The binder in this story covers a mixed patch of helix, loop and strand on a MarR family DNA-binding transcriptional regulator from Pseudomonadota. The surface is rich in lysine and arginine, with small polar and hydrophobic residues in between.

The target: MEAFFFGYQAFTAKPDEMLARRGLSRVHHRILFFIARYPGLSVKELLGYLGVSKQALSTPLRQLVEMRLVQSVTAEDDKRKRLLGFTAEGAKLEQALRREQARILQRVFAETGEQAVEGWLAVNRALSAGRLAGGEED

The starting binder, an 80-residue miniprotein: MSLPIERISKEQFEELEKDFDEKYPDEIGPFPAGNEETGQYALLVFVPDDPEDEESFTYFAVPITKEEYDEAIRRLEAER

Here is the predicted structure of the unmutated complex.
């Protein structure tokens, strides 16, 4: 339990500092992550991936759009859909965050070795598969 | 502009937002609501109220005129 919490704090420390300089927080980082992972995702899809209410998404997503880090365009095949993507500045920010996370992982993977990395991946895949298989909390 | 802001429940907010959300499911704000039968229009607002719970909000309805409502809808449609 403790290793998970302290590992998470260490992994997010530098990205959190980079975001804080722009007045942004962890919720903004999660938004940027899913836009990068799923190019052209809709707002409805983003809500599903984040597992949050529209209210919890509204302000942070609007901030990213107003800061011109994220852009929203109407889908050609459905005027009700808003597709999300990066601006040039948003792509630069996401890439910088990703580089810092890659840098800490590369150092840690070199220190701990391949078996530890494989174990870490297996544990996290099992955790995420349980969430997908269960679907919700009752 | 001096019209009173009304605090509403989460359930009232969801009911008032229902028609807008059905027509504009991917819109994240502003949240205009209107009832043409009564002529009542509002801007739906929510404020985080618990730093320990990202899903906890206090909800408000800010009365607006029909003209303000129509402008919000026009602006939304112009961006599409």
């Amino acid at each position: 339990m403790e290793a998970f919490f302290f590992g998470y704090q260490a992994f997010t420390a530098k990205p959190d500092e980079m975001l804080a300089r722009r007045g942004l927080s962890r919720v903004h980082h999660r938004i940027l992550f899913f836009i990068a992972r799923y190019p052209g995702l809709s707002v409805k899809e983003l809500l599903g991936y984040l597992g949050v209410s529209k209210q919890a998404l509204s302000t942070p997503l609007r901030q990213l759009v107003e800061m011109r880090l994220v852009q929203s365009v109407t889908a050609e095949d459905d005027k009700r859909k808003r597709l999300l993507g990066f601006t040039a500045e948003g792509a630069k920010l996401e890439q910088a965050l990703r580089r810092e996370q890659a840098r800490i992982l590369q150092r840690v993977f070199a220190e701990t070795g391949e078996q530890a990395v494989e174990g870490w991946l297996a544990v996290n895949r099992a955790l995420s598969a349980g969430r997908l298989a269960g679907g919700e909390e009752d | 502009m001096s019209l009173p802001i009304e605090r509403i429940s989460k359930e009232q907010f969801e009911e008032l937002e229902k028609d807008f959300d059905e027509k504009y499911p991917d819109e994240i704000g502003p949240f205009p609501a209107g009832n043409e039968e009564t002529g009542q229009y509002a801007l739906l607002v929510f404020v985080p109220d618990d730093p320990e719970d990202e899903e906890s909000f206090t909800y408000f309805a800010v009365p607006i005129t029909k003209e303000e409502y129509d402008e919000a809808i026009r602006r939304l449609e112009a961006e599409r």

Every structure and effect described here comes from computational prediction and assessment of the interface, not from measurement. Each mutant is built on the baseline, the best design so far, and compared with it.

Problem: What do D21→E in the binder's first helix, F46→Y in its second strand and E55→D in a loop do together?

Solution: Predicted affinity falls sharply. Originally, D21 forms a salt bridge with target K54, F46 rests against target Q55 and S58, and E55 hydrogen-bonds to target S53. The substitutions look conservative, but the mutant cannot be placed confidently, so its contacts offer no explanation.

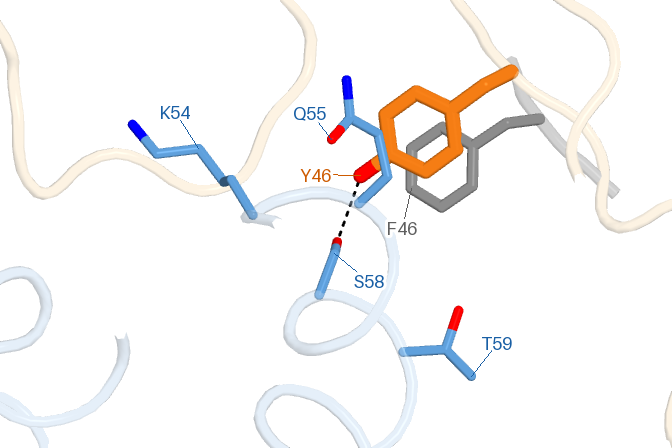
Binder F46→Y near target K54, Q55 and S58, with the old side chain gray, the new one orange and target residues blue. The close-ups each come from a single predicted structure, whose polar contacts are dashed; only those that persist from model to model count as bonds in the text.

Problem: What if F46→Y is paired with E55→N?

Solution: Again there is a large fall in predicted affinity, with no reliable binding arrangement. Tyrosine adds a hydroxyl to the ring that lay against target Q55, while asparagine shortens and neutralizes the partner of target S53. Either could be responsible.

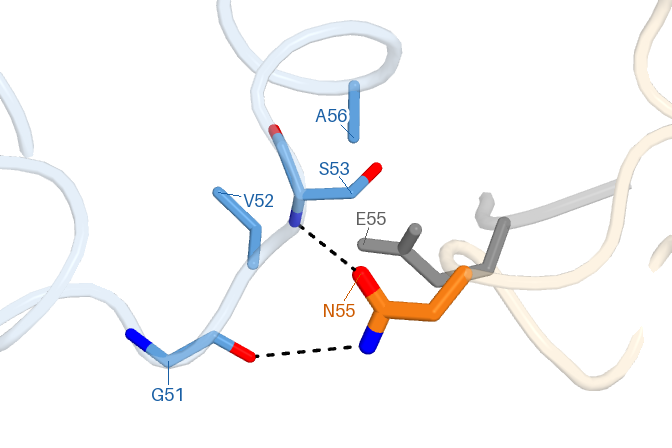
Binder E55→N beside target V52, S53 and A56.

Problem: How do two loop leucines, E55→L and E79→L, fare?

Solution: Predicted affinity drops steeply. Leucine's side chain can reproduce neither E55's hydrogen bonds to target S53 nor E79's salt bridge with target R82. Those losses may matter, though the modelled complex is too uncertain to tell.

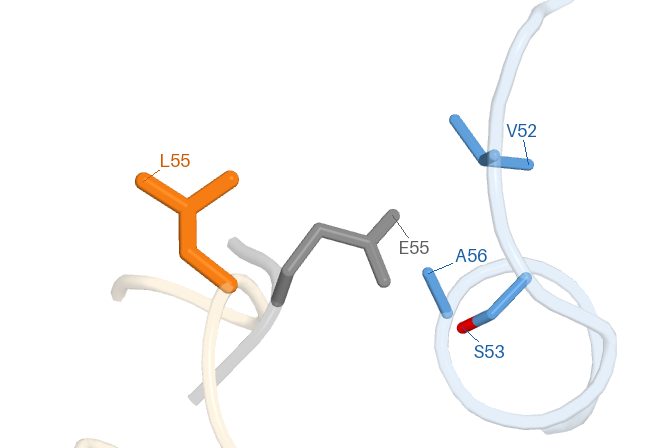
Binder E55→L with target V52, S53 and A56.

Problem: What comes of F46→W with E79→S and R80→S at the binder's tail?

Solution: Predicted affinity rises, and this mutant becomes the baseline. W46 puts a larger ring against the same target residues, Q55 and S58. S79 trades the salt bridge with target R82 for a backbone hydrogen bond to target T74. S80 gives up its predecessor's contacts with target K79, but also removes a positive charge near target R82, plausibly easing repulsion.

Elsewhere, binder Y24 and L76 gain backbone hydrogen bonds to target K54 and R82 respectively, while binder Y59 loses its hold on target Q55. No single change can claim the gain.

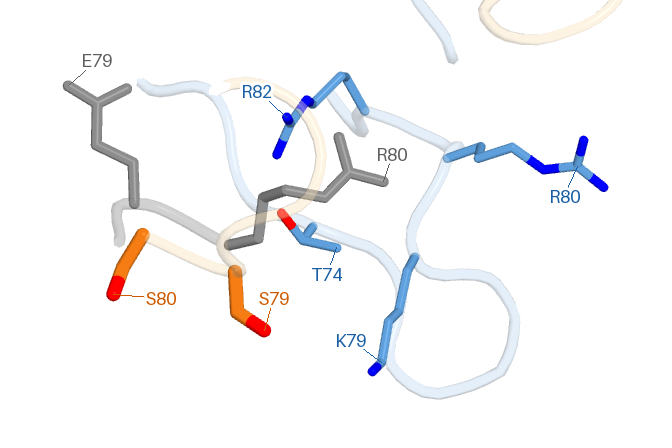
Binder R80→S and E79→S near target T74, K79, R80 and R82.

Problem: What happens with E27→A, in the loop after the first helix, and Y59→F in the third strand?

Solution: Predicted affinity falls a long way. In the baseline, E27 makes a salt bridge with target R82 and a backbone hydrogen bond to target K54, whereas Y59 only grazes target Q55. Losing the charge is the likelier cause, but the mutant has no dependable placement to check.

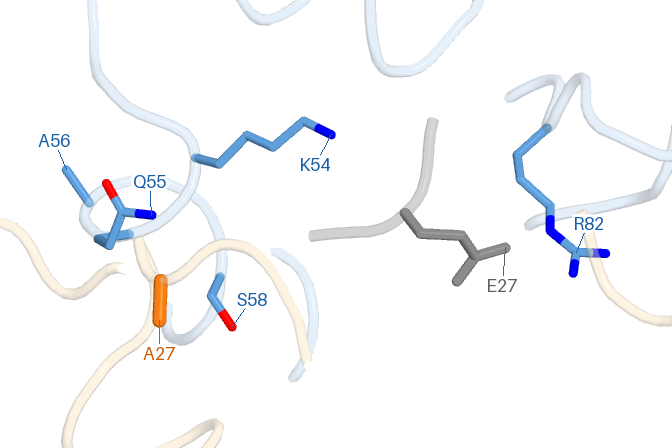
Binder E27→A, overlaid on the earlier design's pose, with target K54, Q55 and R82.

Problem: How does the first helix respond to F13→L and K23→R?

Solution: Predicted affinity goes down. F13 lies against target Q55, which the smaller leucine hardly reaches, and R23 lacks the backbone hydrogen bond that K23 makes to target R80. Binder Y24 and P25 also lose their backbone bonds to target K54, suggesting that the adjoining loop has shifted.

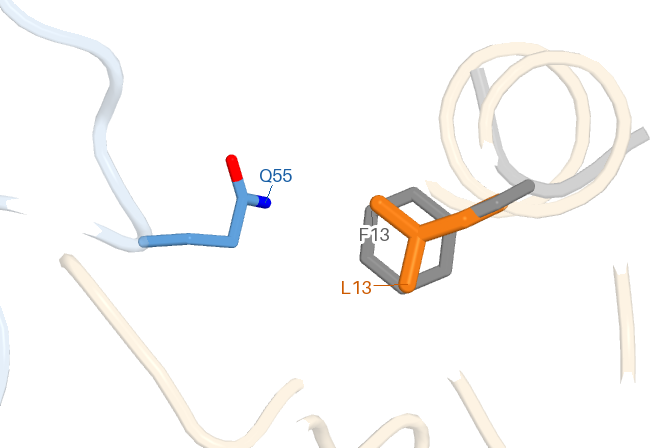
Binder F13→L beside target Q55.

Problem: What about Y24→D and D26→V, both in that loop?

Solution: The fall in predicted affinity is large. Y24 normally leans on target R80, while D26 nestles against target V43, K81 and R82 and hydrogen-bonds to the backbone of target K44 and R82. Valine's side chain cannot accept such bonds, and aspartate lacks tyrosine's broad ring. With no credible complex, both explanations remain guesses.

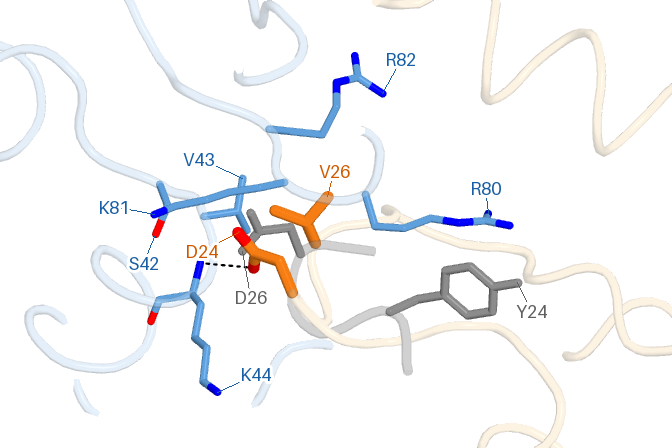
Binder D26→V and Y24→D among target V43, K44, R80, K81 and R82.

Problem: What do two smaller loop residues, D26→S and I28→V, bring?

Solution: Predicted affinity falls markedly. S26 bonds to the backbone of target R80 and R82 but lets go of target V43, K44 and K81. V28 keeps contact with target S58 while exchanging target L57 and L61 for K54. Binder Y24 and P25 lose their bonds to target K54 too. One reading is that serine cannot bridge the two stretches of target that aspartate spans.

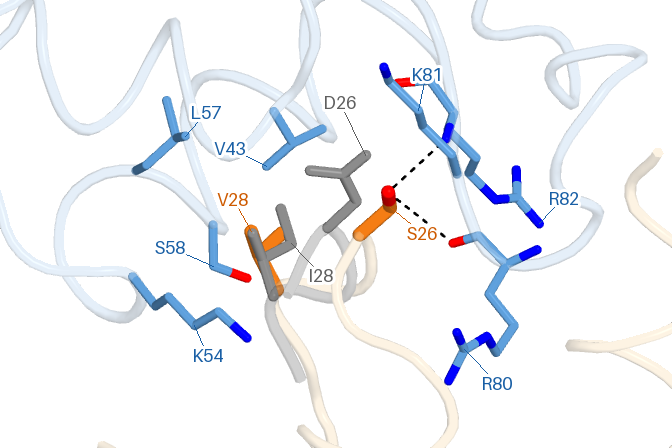
Binder D26→S and I28→V with target V43, K54, S58, R80 and R82.

Problem: What is the effect of Q40→E in the second strand and S79→E in the tail?

Solution: Predicted affinity holds about level, and the baseline stands. Position 40 has no lasting contact with the target in either form. The restored E79 rests on target T74 in place of serine's backbone bond, without recovering its original salt bridge. This edge of the interface appears tolerant.

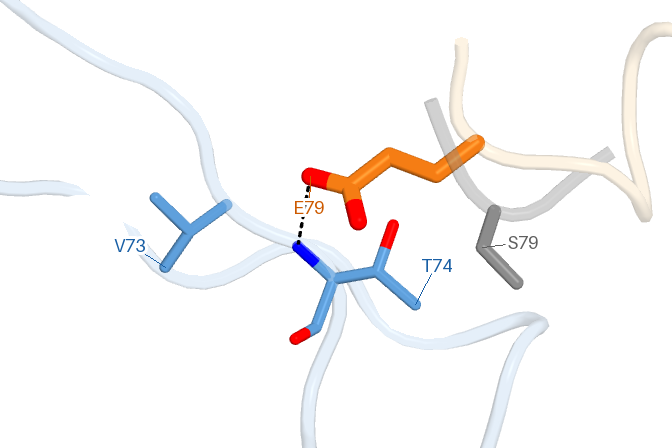
Binder S79→E next to target V73 and T74.

Problem: How does K23→R do alongside D26→E?

Solution: Predicted affinity is much lower. R23 loses the backbone bond to target R80, and E26 swaps aspartate's whole network for a hydrogen bond to the backbone of target V43. Glutamate keeps the charge but adds a carbon, so geometry may matter more here than charge alone, although K23→R could share the blame.

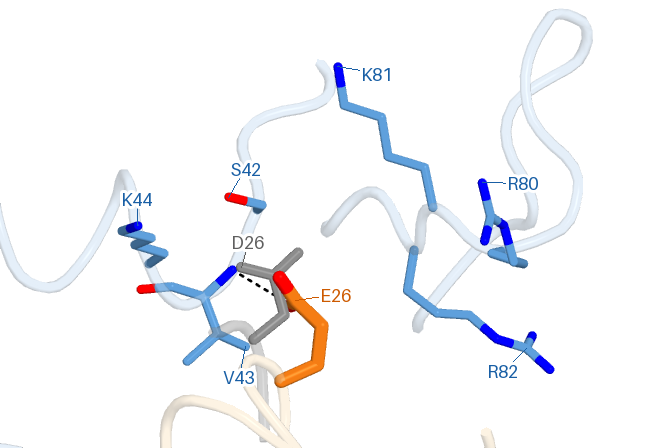
Binder D26→E among target V43, K44, K81 and R82.

Problem: What follows from N35→D in the first strand with E55→D?

Solution: Predicted affinity falls. Position 35 makes no stable target contact before or after. D55 loses the hydrogen bonds to the side chain and backbone of target S53 and merely brushes target A56, perhaps because it is shorter.

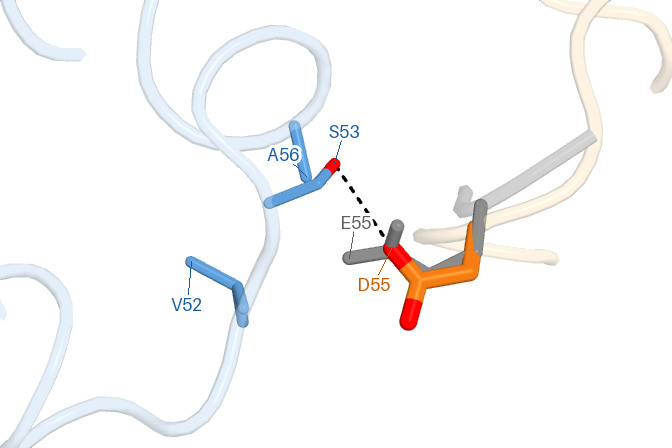
Binder E55→D near target V52, S53 and A56.

Problem: What about E55→M with L76→I in the second helix?

Solution: This pair lowers predicted affinity. I76 preserves the backbone bond to target R82, but M55 finds no consistent partner. Methionine has length without a carboxylate, so the missing bonds to target S53 are the natural suspect.

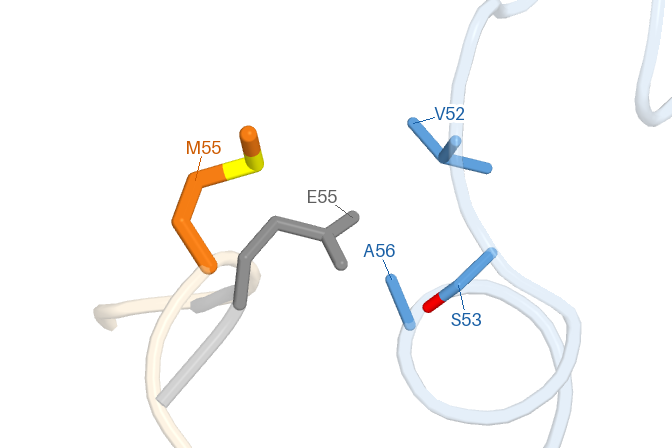
Binder E55→M with target V52, S53 and A56.

Problem: What happens when I28→V is combined with K23→M?

Solution: Predicted affinity rises, giving a new baseline. M23 keeps the backbone bond to target R80 while shedding a positive charge beside a basic loop, which may help. V28 again leaves target L57 and L61, settling against target K54 and S58 with a backbone bond to the latter. Binder E17 gains a hydrogen bond to target Q55. Since valine is acceptable here, D26→S looks the likelier cause of its earlier pairing's fall.

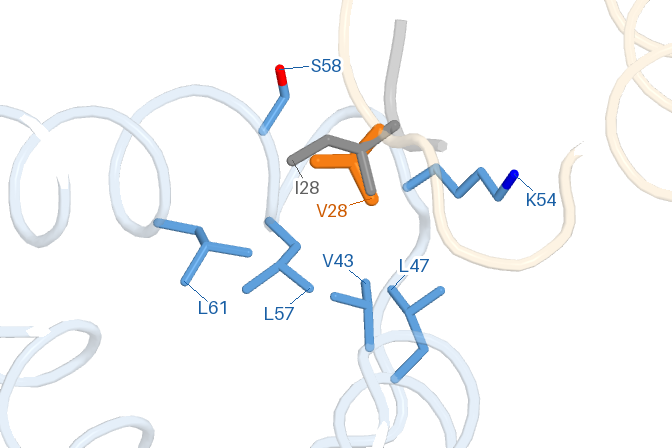
Binder I28→V among target K54, L57, S58 and L61.

Problem: How do F13→M and E55→K fare?

Solution: Predicted affinity plunges. M13, like leucine before it, scarcely meets target Q55. K55 loses the bonds to target S53, as might be expected when a hydrogen-bond acceptor becomes a positively charged donor. A few new contacts elsewhere apparently fail to compensate.

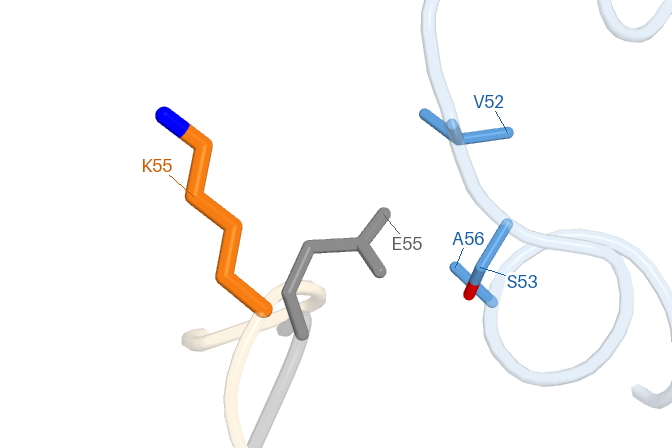
Binder E55→K beside target V52, S53 and A56.

Problem: What do E55→D, R75→E in the second helix and S80→R do together?

Solution: The result is a fall in predicted affinity. This time D55 keeps the bonds to target S53, so their loss cannot be the reason. Position 75 stays clear of the target. Binder R80 regains its bond to the backbone of target K79, but binder L76 loses its bond to target R82. Returning a positive charge to the tail may be costly, though the contacts do not settle it.

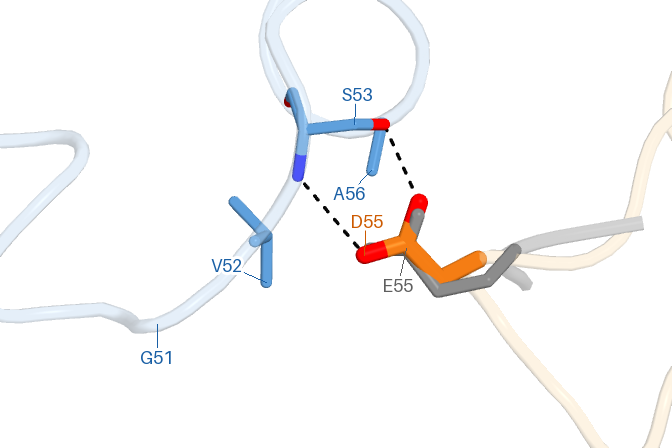
Binder E55→D with target G51, V52, S53 and A56.

Problem: What comes of D21→N in the first helix and E54→P in a loop?

Solution: Predicted affinity rises, and the baseline takes both changes. N21 still lies against target K54, with a hydrogen bond replacing the salt bridge. Position 54 barely meets the target either way, though proline might stiffen the loop carrying binder E55. Binder P25 gains contact with target K44, while W46 loses touch with target S58. These small shifts do not clearly explain the gain.

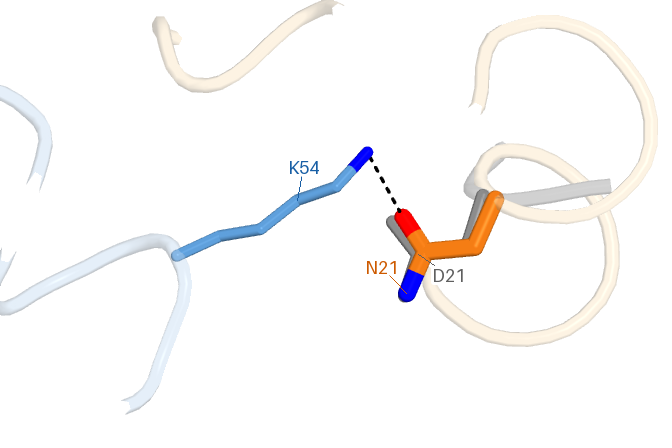
Binder D21→N beside target K54.

This mutant is the best overall, with a confidently modelled interface and predicted affinity far above the start. It carries D21→N, K23→M, I28→V, F46→W, E54→P, E79→S and R80→S.

Its sequence: MSLPIERISKEQFEELEKDFNEMYPDEVGPFPAGNEETGQYALLVWVPDDPEDPESFTYFAVPITKEEYDEAIRRLEASS

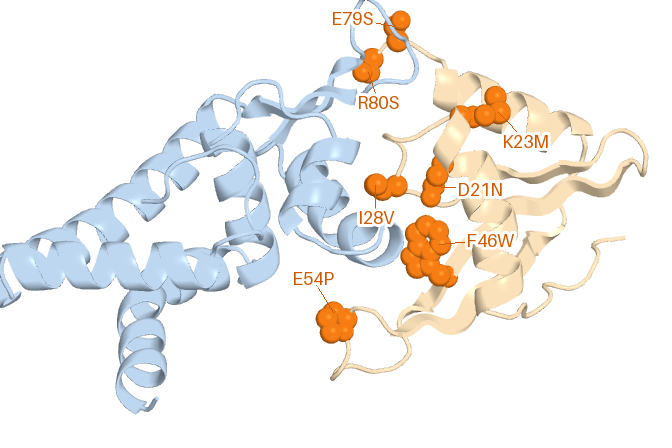
The final complex, with the target pale blue, the binder pale orange and side chains that differ from the start as orange spheres.

So what does this target want? The predictions favor a binder loop, positions 24 to 28, that hydrogen-bonds through its backbone to target K54 and S58. Within it, they favor aspartate at 26 to reach the backbone of target K44 and R82, glutamate at 27 to pair with target R82, and a compact hydrophobic residue at 28. Around target Q55 they favor aromatic rings, as in binder F13, W46 and F57. Target S53 is best served by glutamate at binder position 55, while neutral asparagine at 21 suffices for target K54.

They lean against positive charge at binder positions 23 and 80, near the target's basic loop, and against replacing F13, D26 or E55, even with close relatives. Because every mutant combines changes, these preferences are inferences from patterns across the predictions.